The target was the universal stress protein of Streptococcus phocae.

Target sequence: MPQQYKRIIAAVDGSYESELAVEKAINVALRNDAELLLTHVIDAHAYSGEAVFSDYVFDRQEQETKEVLAYYEKMAQDRGLTKIKKIIDIGNPKVLLAKDIPDREQADLIMVGATGLNTFERLLIGSSSEYVLRHAKIDLLVVRDSHKTF

Starting minibinder sequence: DALEEAEKIVKKYKKKGYVPVQLIIEDGDPGAFVLRFKNKDTGKYLNVPIFYDNDSDELLDEAFKYAKEARQ

Computed backbone of the complex, before any changes:
């Protein structure tokens, strides 16, 4: 018997596309009776050359991230989802989301907004951007805004 | 339909030593889902896109279910 998804990562980066991905992930989690892992990776490379600012800048960034994840947690709860976990990591977002976080959390689906990968116009047409995802072992749903300007 | 096309593609590339290892879905209008295969002998990857224009929760659920079944 095929297994339903059990633990779904929704990658949050503050973009409009990542919000669309979260909204879809809530519905996917409800349909699968899955745990939703609301996940943000603070990009450590933005601060690696400025050690003087690293500690208190990360603390402020972490607090702002907690507020954003709490907002999405409430959105999910209002729609009836009860299995929710919030994850904040620090590092390289693409590397952590592709491998470390899915492996650590035993996730079986990751959902991202199209801008969250920052690597493809359309992944499926060009295929060169697959290098970023080469090490991902779990299924991926890229959510794009299908309602552009009329 | 896109799932029938997916089934044909899996059968075709299985004969050539390719095993499906990942489903990637790009949601949109049109959308696409990509069956990613790895060759058992050479280790090379192959991505095969299948385009669809019906972006529904049911299609997404069926595509994910099929992809999991095809890997078993």
């Amino acid at each position: 018997m095929p297994q339903q998804y059990k633990r779904i990562i929704a990658a949050v980066d503050g973009s409009y596309e990542s919000e669309l991905a979260v909204e879809k992930a809530i519905n996917v989690a409800l349909r699968n009776d899955a745990e939703l892992l609301l996940t943000h990776v603070i990009d450590a490379h933005a601060y690696s050359g400025e050690a003087v600012f690293s500690d208190y800048v990360f603390d402020r960034q972490e607090q702002e991230t907690k507020e954003v994840l709490a907002y999405y947690e409430k959105m999910a709860q209002d729609r009836g989802l009860t299995k929710i976990k919030k994850i904040i990591d620090i590092g390289n977002p693409k590397v952590l989301l592709a491998k470390d976080i899915p492996d650590r959390e035993q996730a079986d689906l990751i959902m991202v907004g199209a801008t969250g990968l920052n690597t493809f116009e359309r992944l499926l047409i060009g295929s060169s951007s697959e290098y970023v995802l080469r090490h991902a072992k779990i299924d991926l749903l890229v959510v794009r805004d299908s309602h552009k300007t009329f | 339909d896109a799932l029938e096309e997916a089934e044909k593609i899996v059968k075709k590339y299985k004969k050539k030593g390719y095993v499906p290892v990942q489903l990637i879905i790009e949601d949109g209008d049109p959308g696409a889902f990509v069956l990613r295969f790895k060759n058992k002998d050479t280790g090379k990857y192959l991505n095969v896109p299948i385009f669809y224009d019906n972006d529904s929760d049911e299609l997404l659920d069926e595509a994910f279910k099929y992809a999991k079944e095809a890997r078993q």

All structures, and every judgment of whether a change raised, lowered or preserved binding, were computed rather than measured.

## Trial 1

When leucine 23 to methionine, phenylalanine 51 to aspartate and lysine 68 to phenylalanine were applied, predicted binding stayed about the same. In the starting binder, Leu23 on the first strand had hydrogen-bonded through its backbone to target Asp139 and Leu140. Binder Lys68, on the second helix, had rested against target Tyr5, while Phe51 on the third strand had no steady partner. The variant could not be placed reliably on the target, so contacts did not explain the tie. The starting design remained the baseline.

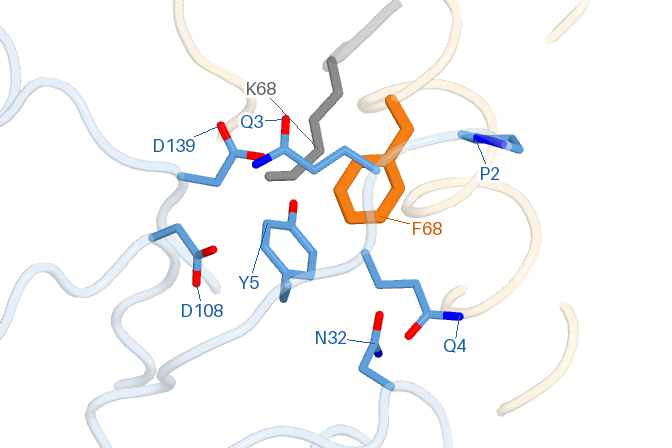
Lysine 68 to phenylalanine near target Gln4 and Tyr5, with the old side chain gray, the new one orange and target residues blue. Dashes in these pictures mark polar contacts in a single prediction; the text follows the consensus of the predictions, so the two can differ.

## Trial 2

Logged aspartate 27 to glutamate; the binder was now predicted to bind more readily. In the loop after the binder's first strand, Asp27 had made a salt bridge with target Lys24 and a backbone hydrogen bond with Val142. Glu27 kept both, packed against target Lys24, Leu141 and Val143, and added hydrogen bonds with Arg144. The extra methylene probably let the side chain lie along the target while preserving the charge pair. The change was carried forward.

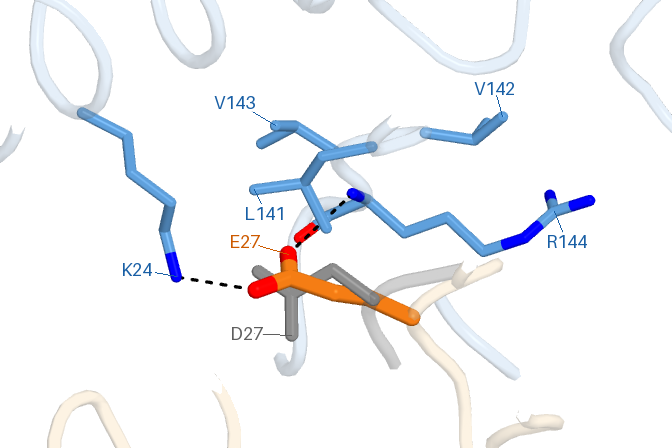
Aspartate 27 to glutamate, with target Lys24 and Leu141 through Arg144.

## Trial 3

Let's talk about isoleucine 24 to alanine, glutamate 26 to isoleucine and aspartate 61 to glutamate. Together they helped predicted binding. On the binder's first strand, Ala24 kept target Leu140 but gave up Leu133, and Ile26 lay against target Val142 as glutamate had. On its second helix, Glu61 preserved the salt bridge to target Arg31, and Phe64 newly reached target Leu140. Isoleucine plausibly suited the nonpolar valine better than a charged side chain did, though no single change could be credited. All three entered the baseline.

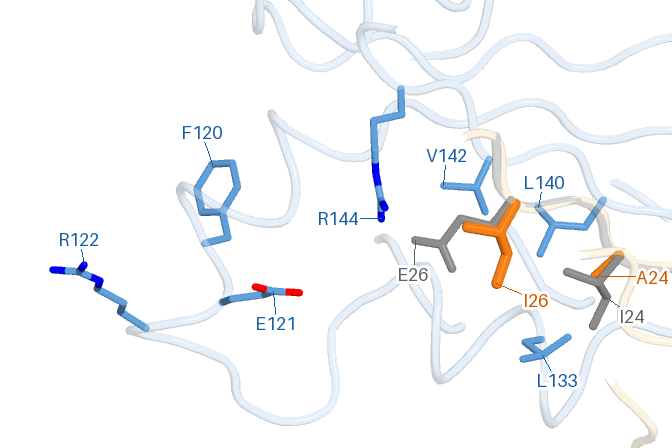
Glutamate 26 to isoleucine and isoleucine 24 to alanine, with target Leu133, Leu140 and Val142.

## Trial 4

With proline 30 to glycine, phenylalanine 64 to leucine and lysine 68 to leucine applied, modelled binding weakened. Binder Phe64 had spanned target Tyr5, Leu109, Asp139, Leu140 and Leu141; leucine reached only the first two. Binder Leu68 packed near the target's N-terminus but lacked lysine's hydrogen bond to the Gln4 backbone. Loop position 30 had no steady contact either way. The pose shifted, and binder Asp57 lost its salt bridge to target Arg31. Reduced coverage at position 64 may have contributed. The baseline was kept.

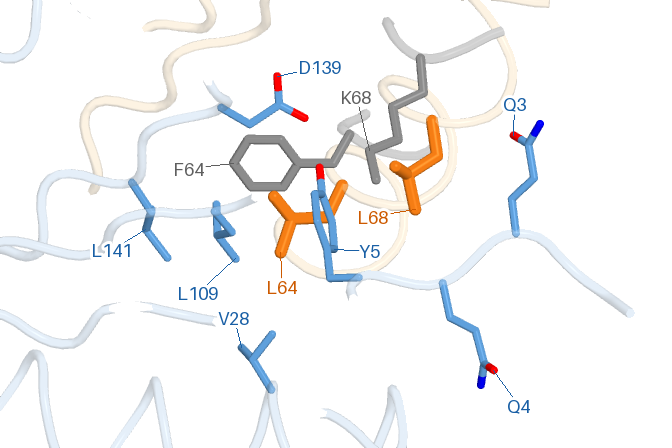
Phenylalanine 64 to leucine and lysine 68 to leucine, with target Gln4, Tyr5 and Leu109.

## Trial 5

Logged isoleucine 25 to leucine; the binder was now expected to bind far less readily. Binder Ile25 had paired its backbone with target Leu140 and Val142 and laid its side chain on Leu141. The leucine variant gave no dependable pose. Isoleucine branches at the beta carbon and favors extended strands, so moving the branch may have unsettled the pairing despite the unchanged size. The change was dropped.

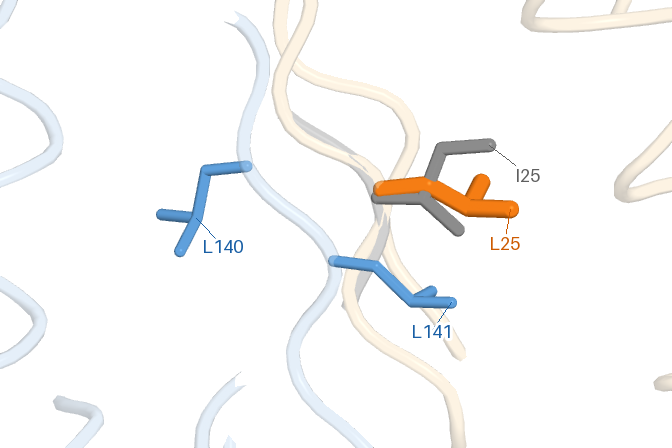
Isoleucine 25 to leucine beside target Leu140 and Leu141.

## Trial 6

Consider isoleucine 25 to lysine. It hurt predicted binding severely. The model no longer settled on a trustworthy arrangement, leaving the fate of the backbone bonds to target Leu140 and Val142 unknown. A flexible, charged side chain was presumably a poor neighbor for target Leu141, and, like leucine, it lacked beta branching. The baseline retained Ile25.

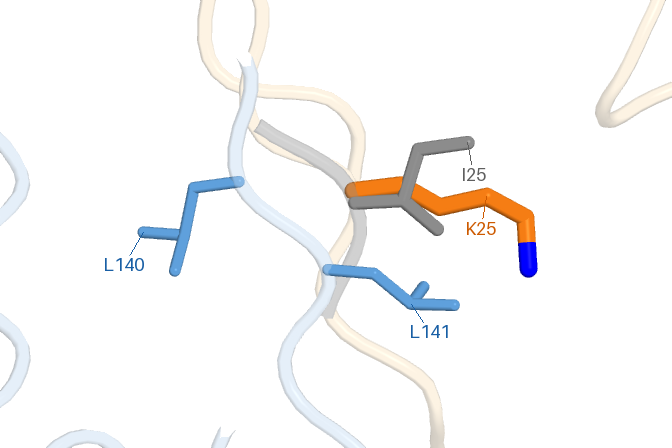
Isoleucine 25 to lysine beside target Leu140 and Leu141.

## Trial 7

When glutamine 22 to arginine, glutamate 27 to histidine and arginine 71 to asparagine were applied, computed binding weakened sharply. On the binder's first strand, Arg22 traded a hydrogen bond to the target backbone at Ile138 for bonds at Leu133 and Ala136. Binder His27 kept its backbone pairing with target Val142 but lost the Lys24 salt bridge and the contacts with Val143 and Arg144. On the second helix, Asn71 gave up the salt bridge to target Asp139. The lost charge pairs probably outweighed any gain. None of the changes was kept.

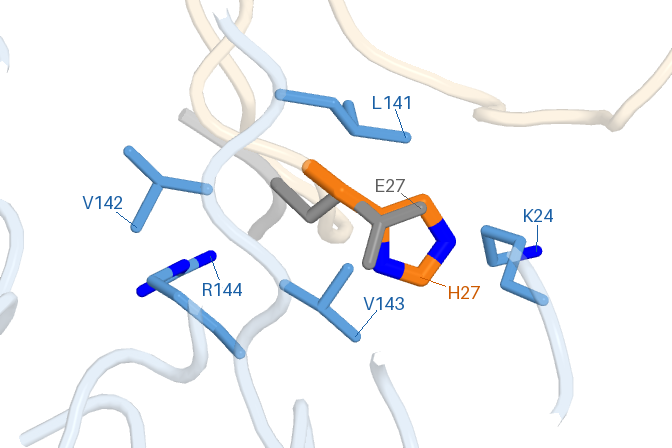
Glutamate 27 to histidine, with target Lys24, Val142, Val143 and Arg144.

## Trial 8

Logged isoleucine 26 to arginine, aspartate 57 to tyrosine and leucine 60 to phenylalanine; predicted binding was now far poorer. In the baseline, Ile26 had touched target Val142, Asp57 had formed salt bridges with target Lys24 and Arg31, and Leu60 had grazed target Lys24 and Leu141. No reliable complex emerged. Charge beside a nonpolar patch, a missing acid and extra bulk on the helix were all possible causes. The baseline stood.

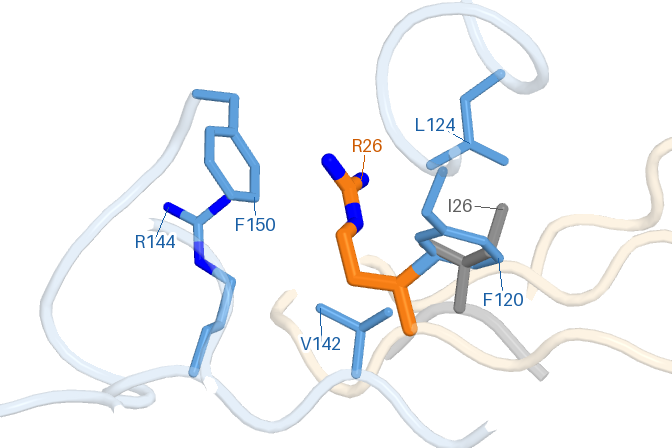
Isoleucine 26 to arginine, with target Phe120, Leu124, Val142 and Arg144.

## Trial 9

Let's talk about aspartate 57 to tryptophan, lysine 68 to methionine and arginine 71 to tyrosine. They greatly hurt modelled binding. Along the binder's second helix, Asp57 had paired with target Lys24 and Arg31, Lys68 had met target Gln4 and Tyr5, and Arg71 had paired with target Asp139. The variant's placement was too uncertain to read. The result suggested that hydrophobic bulk could not stand in for this row of charges, and the set was discarded.

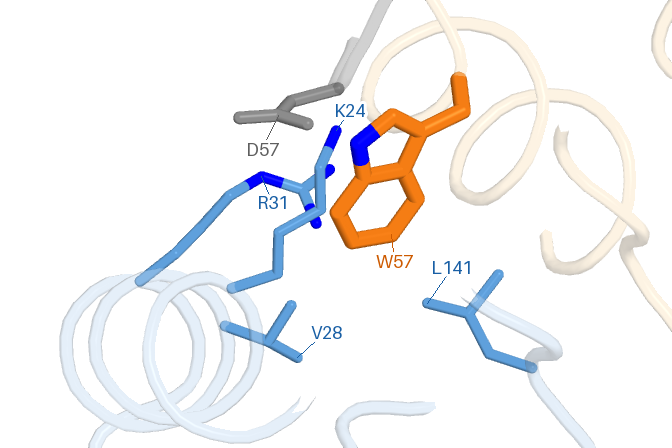
Aspartate 57 to tryptophan, with target Lys24, Val28 and Arg31.

## Trial 10

When isoleucine 26 to asparagine was applied, the predicted hold on the target weakened. Binder Ile26 had packed against target Val142, whereas Asn26 only brushed that valine and target Glu121. Binder Glu27 picked up contact with Val142, apparently too little to compensate. A small polar amide probably covered this nonpolar surface poorly, consistent with the results of the sets that altered position 26 in trials 3 and 8. Ile26 stayed.

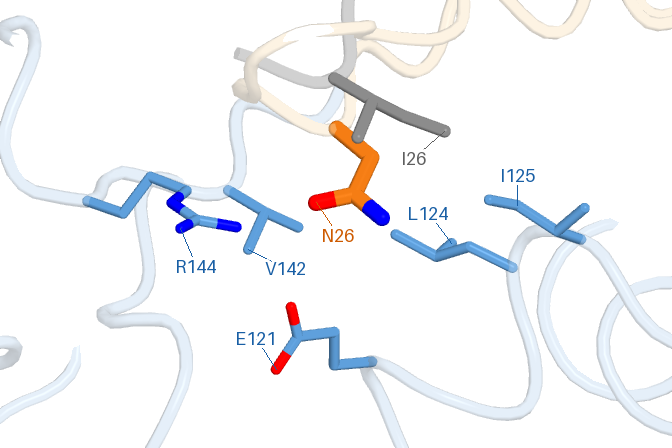
Isoleucine 26 to asparagine, with target Glu121, Ile125 and Val142.

## Trial 11

Logged alanine 24 to tyrosine; the binder was now predicted to bind much less readily. Binder Ala24 had touched only target Leu140, and Tyr24 reached Leu133 as well. Binder Arg36 gained packing against target Leu133, while binder Phe64 lost target Leu140. These modest differences did not explain so large a drop. The ring may have crowded the paired strands, which would fit the earlier acceptance of alanine in place of isoleucine. Ala24 was retained.

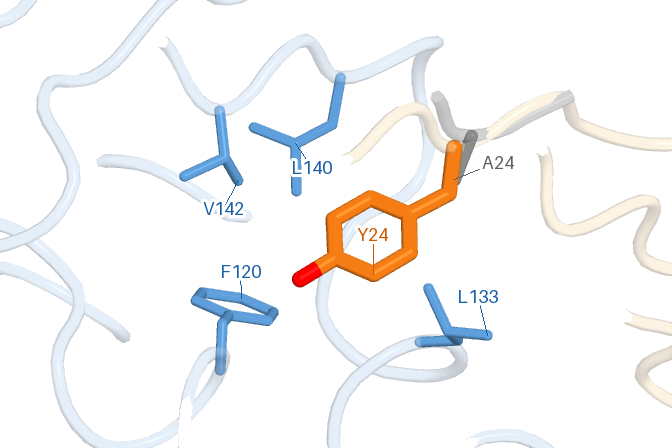
Alanine 24 to tyrosine, with target Phe120, Leu133 and Leu140.

## Trial 12

Consider alanine 2 to proline, glutamine 22 to arginine and phenylalanine 64 to leucine. They left predicted binding about where it was. Binder position 2, in the first helix, had no steady target contact before or after. Binder Arg22 again bonded to the target backbone at Leu133 and Ala136. Binder Leu64 kept target Tyr5 and Leu109 and added Val28, but lost Asp139, Leu140 and Leu141. A gain at position 22 may have offset a loss at 64. The baseline did not change.

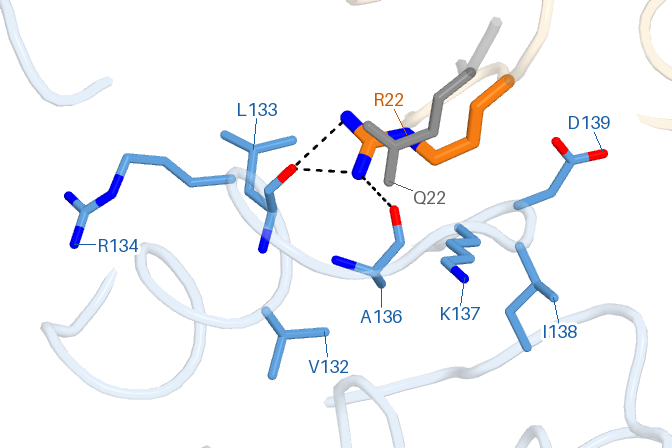
Glutamine 22 to arginine, with target Leu133, Ala136, Lys137 and Ile138.

## Trial 13

When valine 34 to isoleucine, leucine 60 to isoleucine and glutamate 61 to threonine were applied, modelled binding strengthened. On the binder's second strand, Val34 had lacked a steady partner, and the longer Ile34 reached target Leu133. Binder Ile60 turned a glancing contact with target Leu141 into packing. Binder Thr61 surrendered the salt bridge to target Arg31, only skimming it and Gln4. Better nonpolar fit seemed to outweigh that loss, though the contributions were not separated. All three were carried forward.

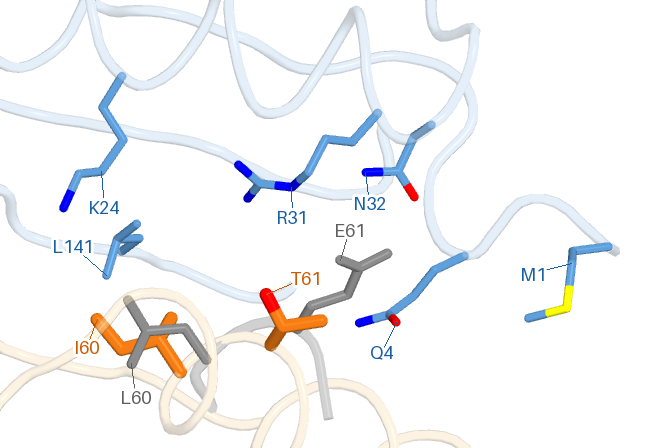
Glutamate 61 to threonine and leucine 60 to isoleucine, with target Gln4, Arg31 and Leu141.

## Trial 14

Logged glutamate 27 to aspartate, threonine 61 to glutamate and phenylalanine 64 to leucine; the binder was now expected to bind less readily. Binder Asp27 kept the salt bridge to target Lys24 but lost its packing there and against Leu141 and Val143. Binder Leu64 again fell short of target Asp139 through Leu141. Binder Glu61 restored the salt bridge to target Arg31, which apparently could not repay the packing lost at two sites. The baseline was kept.

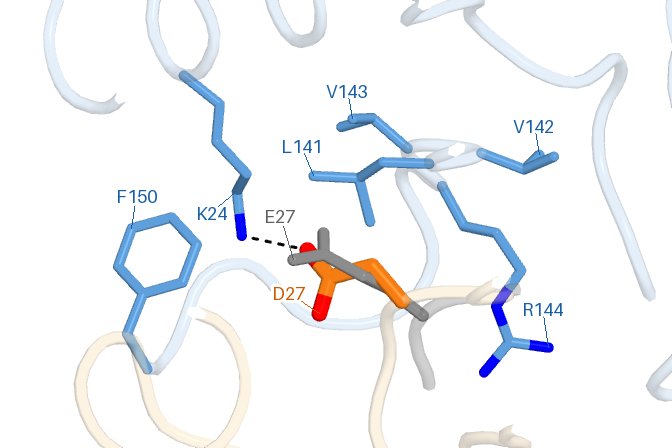
Glutamate 27 to aspartate, with target Lys24, Leu141 and Val143.

## Trial 15

Let's talk about leucine 23 to valine, isoleucine 25 to methionine and glutamate 27 to lysine. They hurt computed binding badly. All three original residues had made backbone bonds to the target strand at Leu140 or Val142, and the variant had no credible pose. Methionine removed the beta branch at position 25, as in trials 5 and 6, and lysine put a positive charge where an acid had met target Lys24. Either could have contributed. The set was dropped.

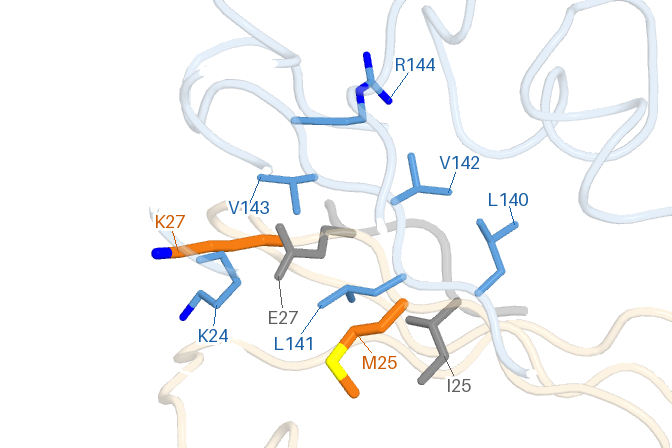
Glutamate 27 to lysine and isoleucine 25 to methionine, with target Lys24 and Leu140 through Arg144.

## Trial 16

With isoleucine 34 to leucine, arginine 36 to isoleucine and arginine 71 to lysine applied, predicted binding weakened greatly. On the binder's second strand, Ile34 had rested on target Leu133, and Arg36 had hydrogen-bonded to the target backbone at Leu133 and Arg134. Both replacements met target Leu124 instead, in a shifted pose. Binder Lys71 preserved the salt bridge to target Asp139, so the strand changes seemed the likelier cause, since an isoleucine side chain cannot donate hydrogen bonds. The baseline stood.

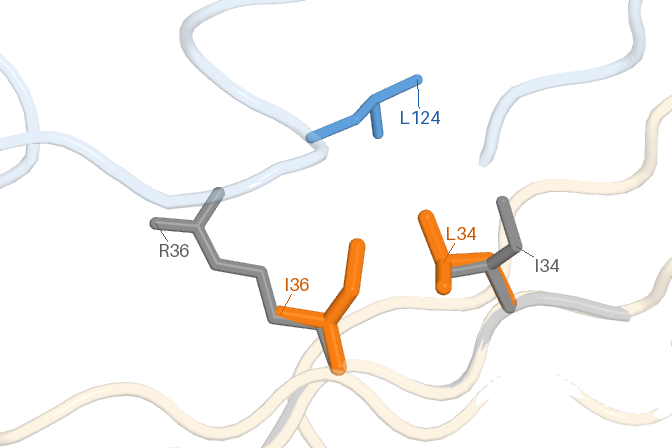
Arginine 36 to isoleucine and isoleucine 34 to leucine near target Leu124, with the old binder laid onto the new pose.

## Trial 17

Logged glutamine 22 to arginine on its own; the binder was now predicted to bind more readily. Binder Gln22 had touched target Ile138 and bonded to its backbone. Arg22 instead bonded to the target backbone at Leu133 and Ala136 and lay along Lys137 and Ile138. Its long reach and guanidinium group probably suited the carbonyls exposed where the target helix ended. Binder Ile26 also gained target Leu123 and Ile125, and binder Phe51 reached target Arg122. The change entered the baseline, its benefit apparently having been masked in trials 7 and 12.

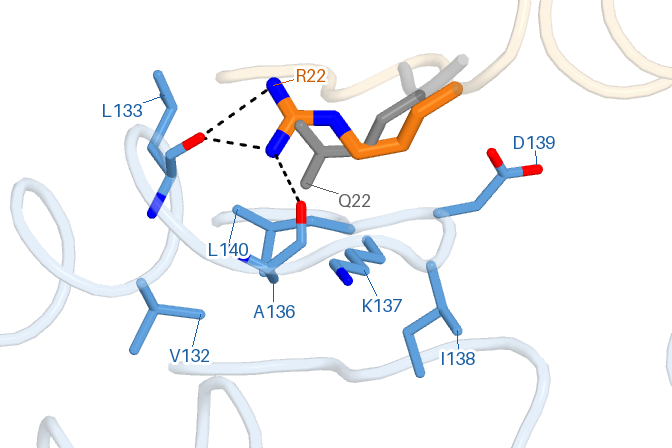
Glutamine 22 to arginine, with target Leu133 and Ala136 through Leu140.

## Trial 18

Consider arginine 22 to lysine. It hurt predicted binding. Binder Lys22 still bonded to the target backbone at Leu133 and Ala136 and touched Ile138, but packed against Ala136 in place of Lys137. Binder Arg36 lost its hydrogen bond to the target Ala136 backbone. Positive charge alone seemed insufficient, perhaps because a single amine could not reproduce the geometry of the broad, flat guanidinium. Arg22 was retained.

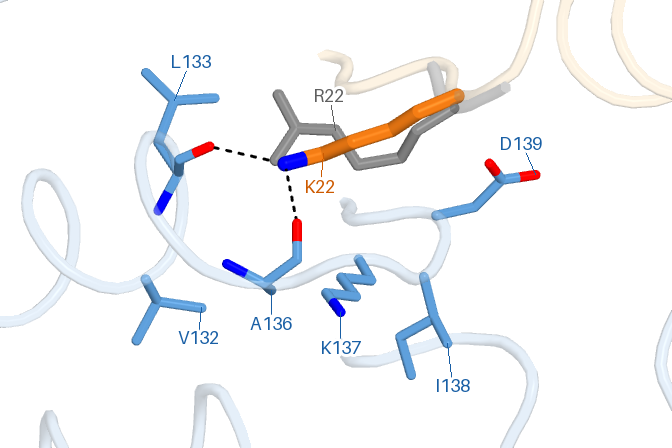
Arginine 22 to lysine, with target Leu133, Ala136, Lys137 and Ile138.

## Final design

The best design came from trial 17 and also carried the changes of trials 2, 3 and 13. Its predicted binding was far better than that of the starting design, and its interface was modelled with confidence.

Final sequence: DALEEAEKIVKKYKKKGYVPVRLAIIEGDPGAFILRFKNKDTGKYLNVPIFYDNDSDELITEAFKYAKEARQ

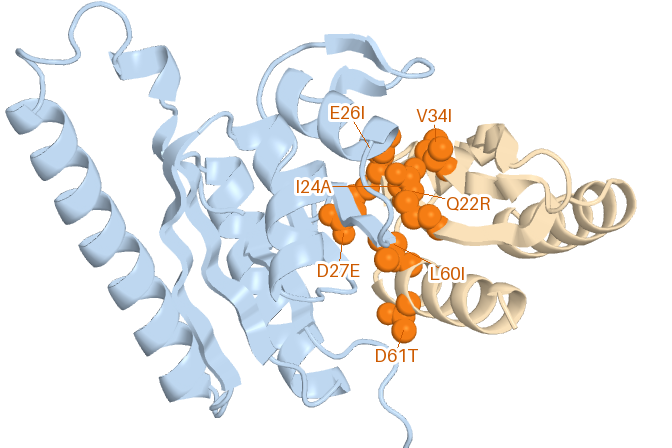
The whole final complex, with the target pale blue, the binder pale orange and the side chains that differ from the start as orange spheres.

## What the predictions favored

The predictions favored a binder strand paired with target Leu140 through Val142 by the backbones of binder positions 23, 25 and 27. Along it, they preferred a small residue at 24, beta-branched isoleucine at 25, and a nonpolar side chain at 26, where isoleucine finally touched target Phe120, Leu123, Ile125, Leu133 and Val142. Glutamate at 27 combined packing with a salt bridge to target Lys24. Arginine at 22 supplied hydrogen bonds to the target backbone at Leu133 and Ala136.

Evidence elsewhere came from grouped changes and was less certain. It favored binder Ile34 against target Leu133, binder Arg36 bonding to the nearby backbone, and the aromatic ring of binder Phe64 across target Tyr5, Leu109 and the paired strand. Around that ring, the best design kept an acid at 57 for target Lys24, lysine at 68 for target Gln4 and Tyr5, and a positive charge at 71 for target Asp139. The salt bridge from position 61 appeared dispensable.

The predictions disfavored a bulky ring at binder position 24, every replacement tried at 25, polar or charged residues at 26, and lysine in place of arginine at 22. Sets that removed the acid at 27, the arginine at 36 or several charges from the second helix also fared poorly.